The target was the putative galactose-6-phosphate isomerase subunit LacA from Selenomonadales.

Target sequence: MKVALAANDAGAELKESIQEYLTGKGYEIEDFSHEDIFTATENVVEAIQKQGITRGIVIDDYGVAPFMIAAKHHGIVCAPTYEDYTSSMTRRHNSTQIITLGAKVTAEDLSCRLAENFVKTEYDGGRHQIRIDMLNREL

Starting minibinder: GVNLREFARELLNVFKNDPEMQRIIAAFFELLRRAQREDGYSEEILEEIAIEILRTFYKVFGLSEEDARRLAEKFGLDPDEIF

A model of the two together, with the target as the first chain:
């Protein structure tokens, strides 16, 4: 499975950690980063809409701008990945196409685990929702 | 400091005639308020997040300069960081 990954300068270090982590788990990464977070986010949206990529991760300082930018696209389901991502978005977990991460608000280890849980989940509930909820509770 | 509930309310009012933006704002602030309860972001981080929200709305979603300045002033934020 190929994963679209992008960051601006503020998210670049966390992006590199996530890329190394996911590559070590066997995922193929295509990097759409850009210094302008609007452009980085639009690149990922285009990858989802037009290039057959099913999962995108966009990282900046707080995860705010990329969520709001992606959320305006018709047919794109985006969720910001704060501590509460899995508990409030679990019902629609299998339909989420893009998550956003904030390098200043989510620790590296947690960000890598959230990214892996996002990209590996392909079903509409049950066992995978329970695992995500358990991770949220531990945090 | 920045009161997230009041900040969300102000943005919802600015976009009161845009149901899609109201849905996005409500969803985002629900998640952010929960994160604040669980992680306890500092006042500095909350202010930086508030500025980023205003910047995003100004640059991408049609928040007017007048409304951006009014909201920055109300919440004690530096409007020069928005534009």
């Amino acid at each position: 499975m190929k994963v679209a990954l992008a960051a601006n300068d503020a998210g670049a270090e966390l992006k590199e950690s996530i890329q190394e982590y996911l590559t070590g788990k066997g995922y193929e990464i295509e990097d759409f980063s850009h210094e302008d977070i609007f452009t980085a986010t639009e690149n990922v949206v285009e990858a989802i809409q037009k290039q057959g990529i099913t999962r995108g991760i966009v990282i900046d300082d707080y995860g705010v701008a990329p969520f709001m930018i992606a959320a305006k696209h018709h047919g794109i389901v985006c969720a910001p990945t704060y501590e509460d991502y899995t508990s409030s978005m679990t019902r629609r977990h299998n339909s989420t196409q893009i998550i956003t991460l904030g390098a200043k608000v989510t620790a590296e280890d947690l960000s890598c685990r959230l990214a892996e849980n996002f990209v590996k989940t392909e079903y509409d509930g049950g066992r995978h929702q329970i695992r995500i909820d358990m991770l949220n509770r531990e945090l | 400091g920045v009161n997230l509930r009041e900040f969300a309310r102000e943005l919802l009012n600015v976009f009161k005639n845009d149901p899609e933006m109201q849905r996005i704002i409500a969803a985002f602030f629900e998640l952010l308020r929960r994160a604040q309860r669980e992680d306890g972001y500092s006042e500095e981080i909350l202010e930086e997040i508030a500025i980023e929200i205003l910047r995003t709305f100004y640059k991408v979603f049609g928040l007017s300069e007048e409304d951006a300045r009014r909201l920055a002033e109300k919440f004690g934020l530096d409007p020069d960081e928005i534009f």

Every structure described here, and every gain, loss or tie, was computed rather than measured.

The first mutant carried A27->F in binder helix 2, where the alanine had no steady contact with the target. With phenylalanine swapped in, the design was predicted to bind much like the starting sequence, which remained the reference. The new ring lay against target F67 and A79, so adding hydrophobic contact there was apparently not enough by itself.

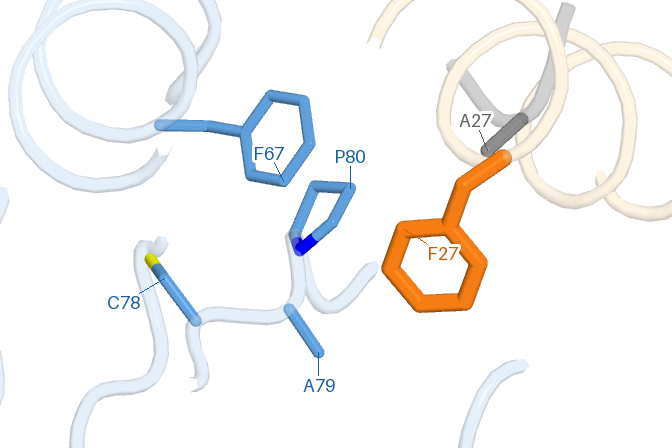
A27->F beside target F67, C78, A79 and P80, with the old side chain gray, the new one orange and target residues blue. Here and below, any dashes link polar atoms that lie close in one sampled model; only those that persist from model to model count as bonds in the text.

Next came D39->H, also in helix 2, where the aspartate sat close to the like charge of target E83. After this replacement the binder showed a predicted gain in affinity and became the reference. H39 formed a hydrogen bond to the backbone of target Y82. The benefit could have come from that bond, from relief of the repulsion between carboxylates, or from both.

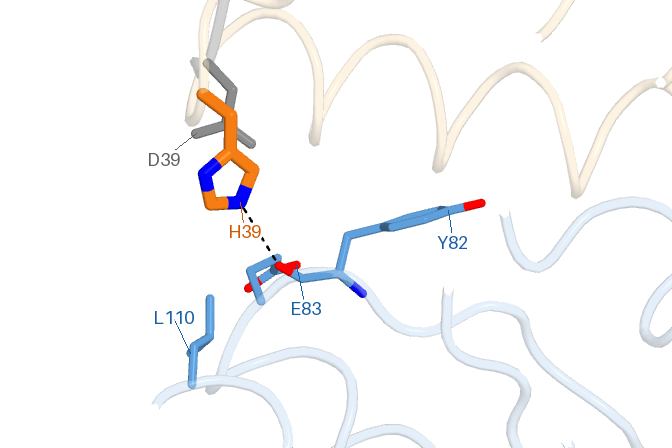
D39->H with target Y82, E83 and L110.

F28->H replaced a helix 2 phenylalanine that rested on target V64, F67, M68 and P80. The computed verdict was detrimental, and F28 stayed. Histidine kept those neighbors and added a hydrogen bond to target Y82. Burying a polar ring among nonpolar side chains probably cost more than the bond repaid, since the ring had to give up its interactions with water.

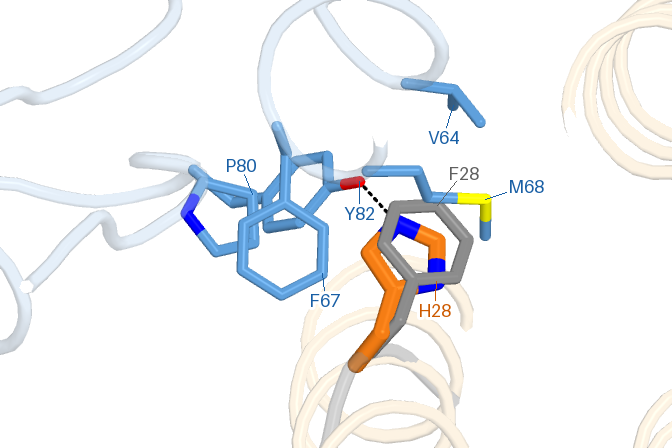
F28->H among target V64, F67, M68, P80 and Y82.

In helix 3, E48->V replaced a glutamate that lay against target Y62. With valine in, the design ended up a far weaker predicted binder and was set aside. It could not be placed reliably on the target, so there were no new contacts to interpret. A short, branched side chain may have lacked the reach to meet the tyrosine, and valine also suits a helix less well.

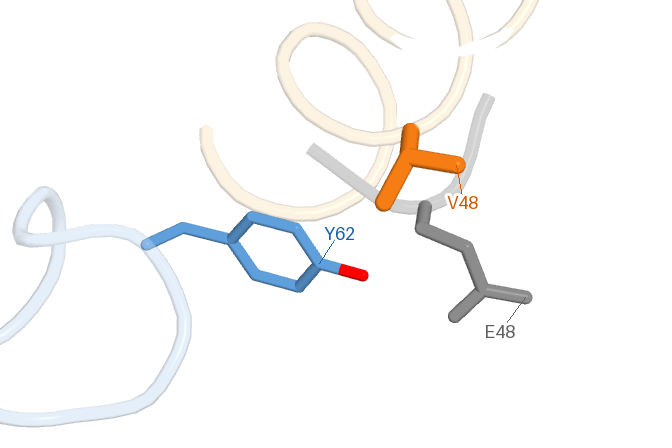
E48->V next to target Y62.

R34->E reversed the charge of a helix 2 residue that touched target E83. Afterward, modelled affinity was about level with the reference, which kept R34. The glutamate found no steady partner, the binder shifted on the target, and binder I53 lost contact with target V64. These changes did not explain why the replacement was tolerated.

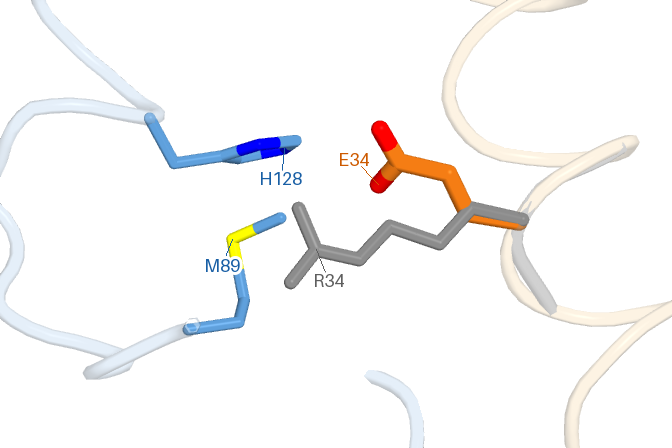
R34->E with target M89 and H128, the old binder laid onto the new pose.

The next mutant combined I24->M, A27->F and L31->H along helix 2. In the reference, I24 touched target F67, A71 and K72, A27 had no steady partner, and L31 met target P80. The combination was predicted to be strongly beneficial, and all three replacements entered the reference.

M24 now sat against target F67 and M68, F27 against F67 and A79, and H31 against P80 and T86. Elsewhere, binder M21 let go of target K72, and binder V60 of target F38. Broader coverage of the surface from F67 to T86 may have been responsible. No single replacement could be credited, and A27->F alone had been neutral in the starting design.

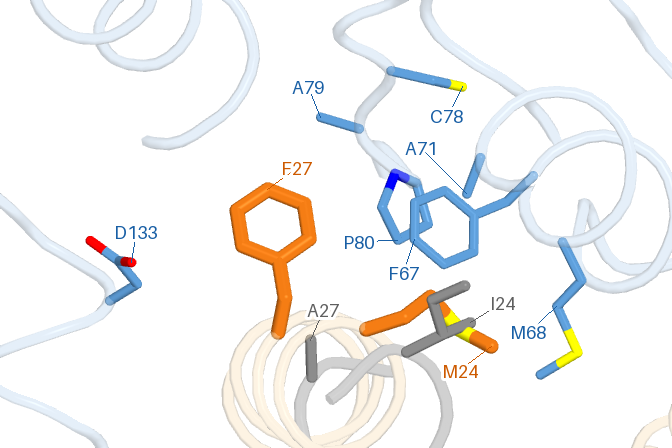
I24->M and A27->F with target F67, M68, A71, C78, A79, P80 and D133.

F28->H, E52->A and F61->A were then made together. F28 occupied the target's V64, F67, M68 and P80 patch. E52, in helix 3, touched target V64 near the acidic D60 and D61, while the binder's loop residue F61 leaned on target M68 and K72. With these swapped in, the binder came out far weaker in the prediction, and none was kept.

H28 again hydrogen-bonded to target Y82 but lost M68, which A61 only grazed. A52 escaped the charge repulsion and touched target Y62 and V64. Binder M21 and M24 rearranged their contacts, and Y41 lost target V105. Poorer hydrophobic burial was a plausible cause, consistent with the earlier F28->H result, although the loss could not be divided among the replacements.

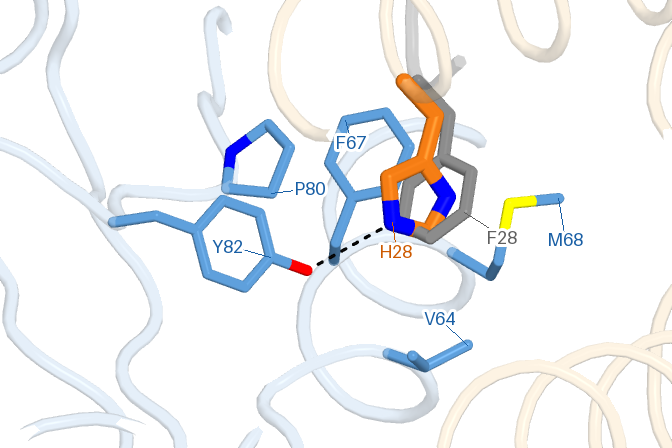
F28->H with target V64, F67, M68, P80 and Y82.

I53->V shortened a helix 3 side chain in contact with target V64. After the change, expected affinity was on a par with the reference, so I53 remained. Valine still reached V64 and also met target M68, which suggested that a slightly smaller branched hydrophobe could do the same job.

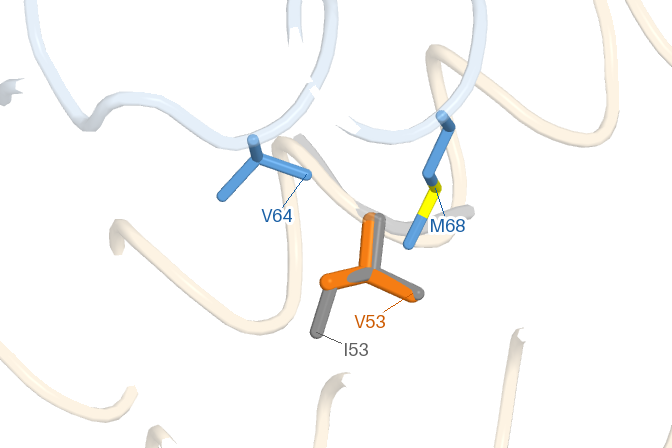
I53->V beside target V64 and M68.

E20->K flipped the charge at a helix 2 position with no lasting target contact. The computed verdict was inconsequential, and the reference stood. The lysine only brushed target K72, probably too marginal an encounter for its charge to matter.

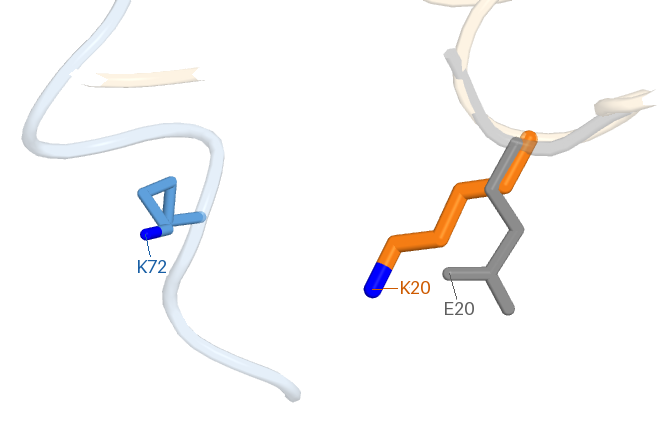
E20->K near target K72.

F57->L replaced a helix 3 ring that pressed on target M68. With leucine swapped in, the design ended up a stronger predicted binder and took over as the reference. L57 still touched M68, while binder F28 no longer did. Leucine may have fitted more comfortably around the flexible methionine, but the contacts alone did not account for the gain.

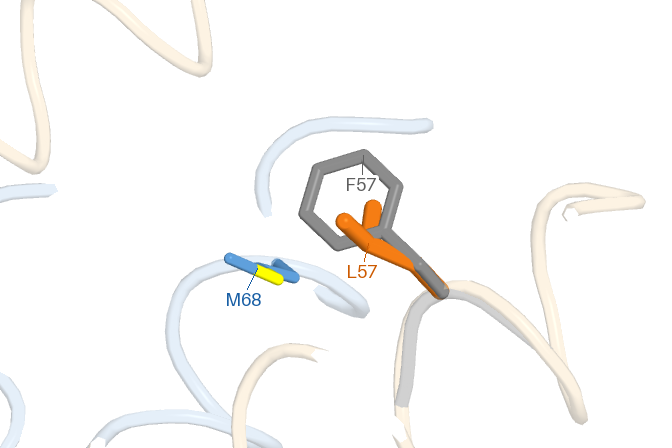
F57->L against target M68.

A35->Y put a large aromatic in helix 2 where alanine met target Y82. After this replacement the binder showed a large loss in predicted affinity, and A35 was retained. Y35 still touched Y82, but binder H31 lost target T86, and both R34 and E38 lost target E83. New contacts farther off, from binder M21, V60 and F61, evidently did not compensate. The ring probably had too little room and pushed this stretch of helix away.

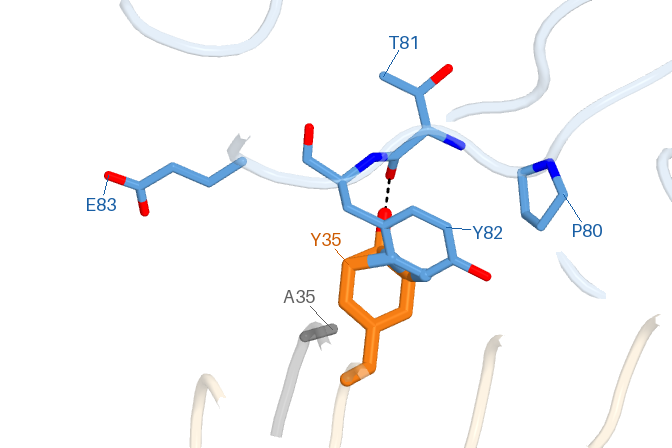
A35->Y with target P80, T81, Y82 and E83.

E20->K was tried again on the updated reference, in which the glutamate just skimmed target H74. It was judged neutral for predicted binding and was not kept. K20 had no steady partner, again suggesting a position at the fringe of the interface.

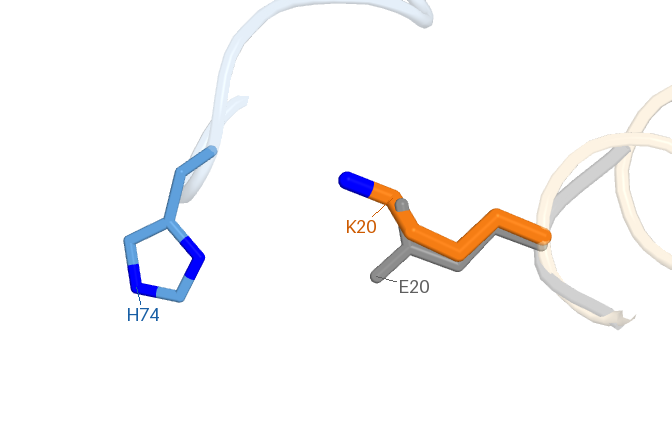
E20->K near target H74.

M24->I restored the starting residue at a helix 2 site where methionine touched target F67 and M68. With isoleucine back, the design was expected to bind about as well as the reference, which kept M24. I24 met F67 and M68 along with target A71 and K72. Binder E20 formed a salt bridge with K72 and M21 also reached it, while binder I53 lost M68. Either hydrophobe seemed adequate, making I24->M a less likely source of the earlier large gain.

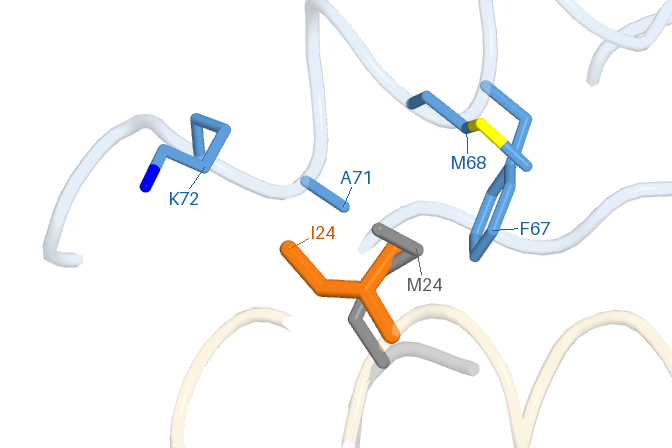
M24->I among target F67, M68, A71 and K72.

F27->K replaced the helix 2 ring that covered target F67, A79 and P80. Afterward the binder showed parity in computed affinity, and F27 stayed. Lysine kept contact with F67 and hydrogen-bonded to the backbone of target C78. Binder H31 gained hydrogen bonds to target T86 and the P80 backbone, and binder V60 regained target F38. Polar interactions may have made up for the lost ring, with lysine's long carbon chain preserving some of the packing.

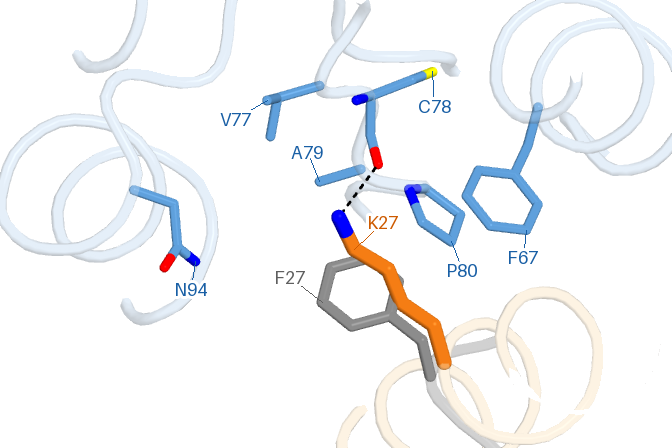
F27->K with target F67, V77, C78, A79, P80 and N94.

A35->G removed the helix 2 methyl group that touched target Y82. The predicted effect was negligible, and the reference was unchanged. Glycine made only glancing contact with target Y82 and E83, but binder L32 now reached Y82, H39 reached target L110, and I49 reached target V105. Set beside the tyrosine result, this suggested that being small mattered more at position 35 than the methyl contact did.

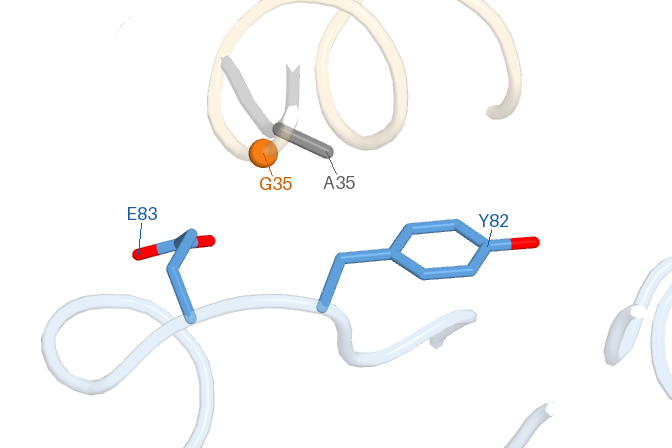
A35->G beside target Y82 and E83.

F28->L changed the helix 2 residue that by now rested on target V64, F67 and P80. With leucine in, the design ended up binding like the reference in the prediction, and F28 was kept. L28 held those partners and added target M68. Binder L32 picked up target V64 and Y82, while E52 moved off target D60 and V64, and T56 off A65. Aromaticity appeared dispensable as long as the side chain was nonpolar and fitted.

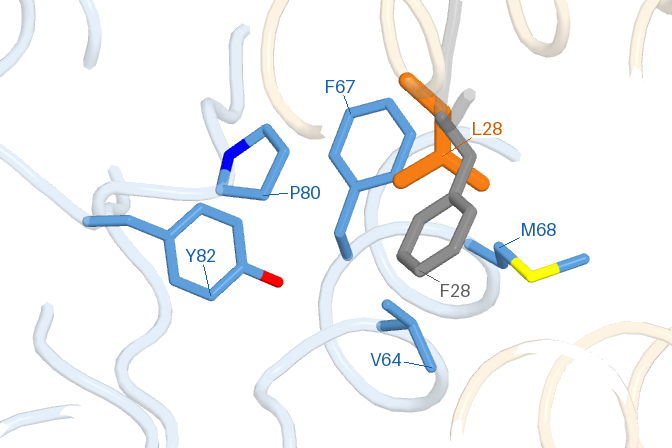
F28->L among target V64, F67, M68, P80 and Y82.

F28->W enlarged the same side chain, starting from the same contacts with target V64, F67 and P80. After this replacement, modelled affinity fell far below the reference, and the mutant was dropped. Tryptophan held on to F67 only. Binder E52 also lost V64, although M24 gained target A71 and L32 gained Y82. The indole was probably too bulky to settle where phenylalanine and leucine had.

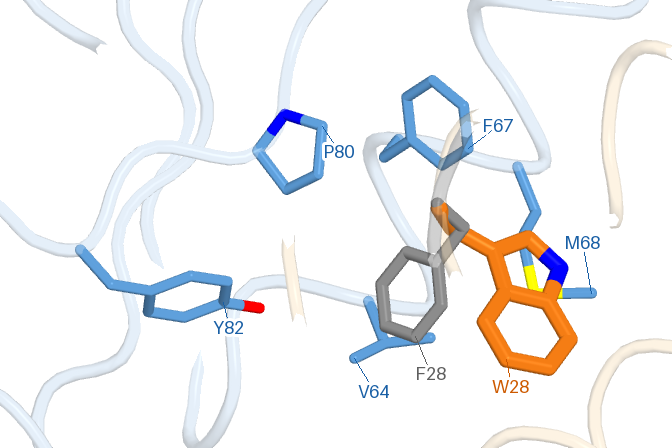
F28->W among target V64, F67, M68, P80 and Y82.

E38->K reversed the charge of a helix 2 glutamate lying against target E83. The computed verdict was inconsequential, so E38 remained. Despite its complementary charge, the lysine scarcely reached E83. Solvent exposure may have left little to gain from pairing them.

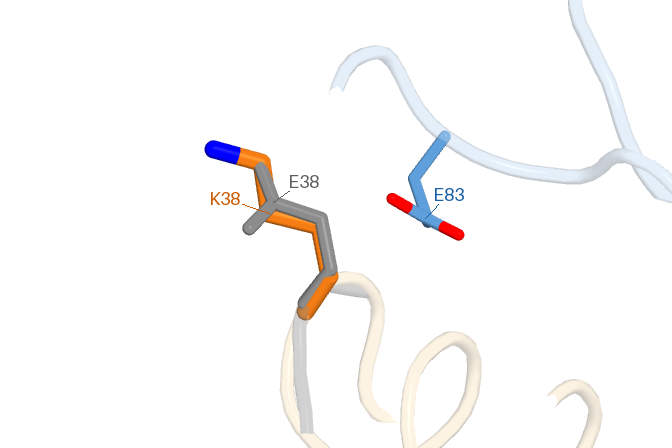
E38->K next to target E83.

The best design overall was the reference established by F57->L, which also carried I24->M, A27->F, L31->H and D39->H. It had a confidently modelled interface and was predicted to bind far better than the start.

Final sequence: GVNLREFARELLNVFKNDPEMQRMIAFFFEHLRRAQREHGYSEEILEEIAIEILRTLYKVFGLSEEDARRLAEKFGLDPDEIF

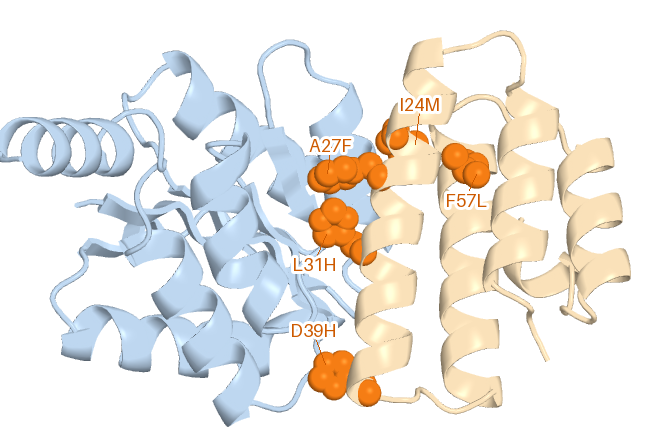
The whole final complex, with the target pale blue, the binder pale orange and side chains that differ from the start as orange spheres.

Taken together, the predictions favored a binder whose helices 2 and 3 covered the target's V64, F67, M68 and P80 with well-fitted nonpolar side chains. Binder position 28 did best with phenylalanine or leucine, and 57 preferred leucine to phenylalanine. Position 24 accepted methionine or isoleucine, and 53 isoleucine or valine. Binder F61 also covered M68, though its contribution was never isolated.

Around that core, the predictions favored a small residue at binder position 35 against target Y82, histidine over aspartate at 39 near target E83, and keeping glutamate at 48 against target Y62. Histidine at 31, near target P80 and T86, belonged to a strongly favored combination but was never tested alone. Binder position 27 tolerated quite different side chains, and charge reversals at 20, 34 and 38 made little difference. The choices to avoid, by these predictions, were a polar or oversized ring at 28, a bulky residue at 35, valine at 48 and an acid at 39.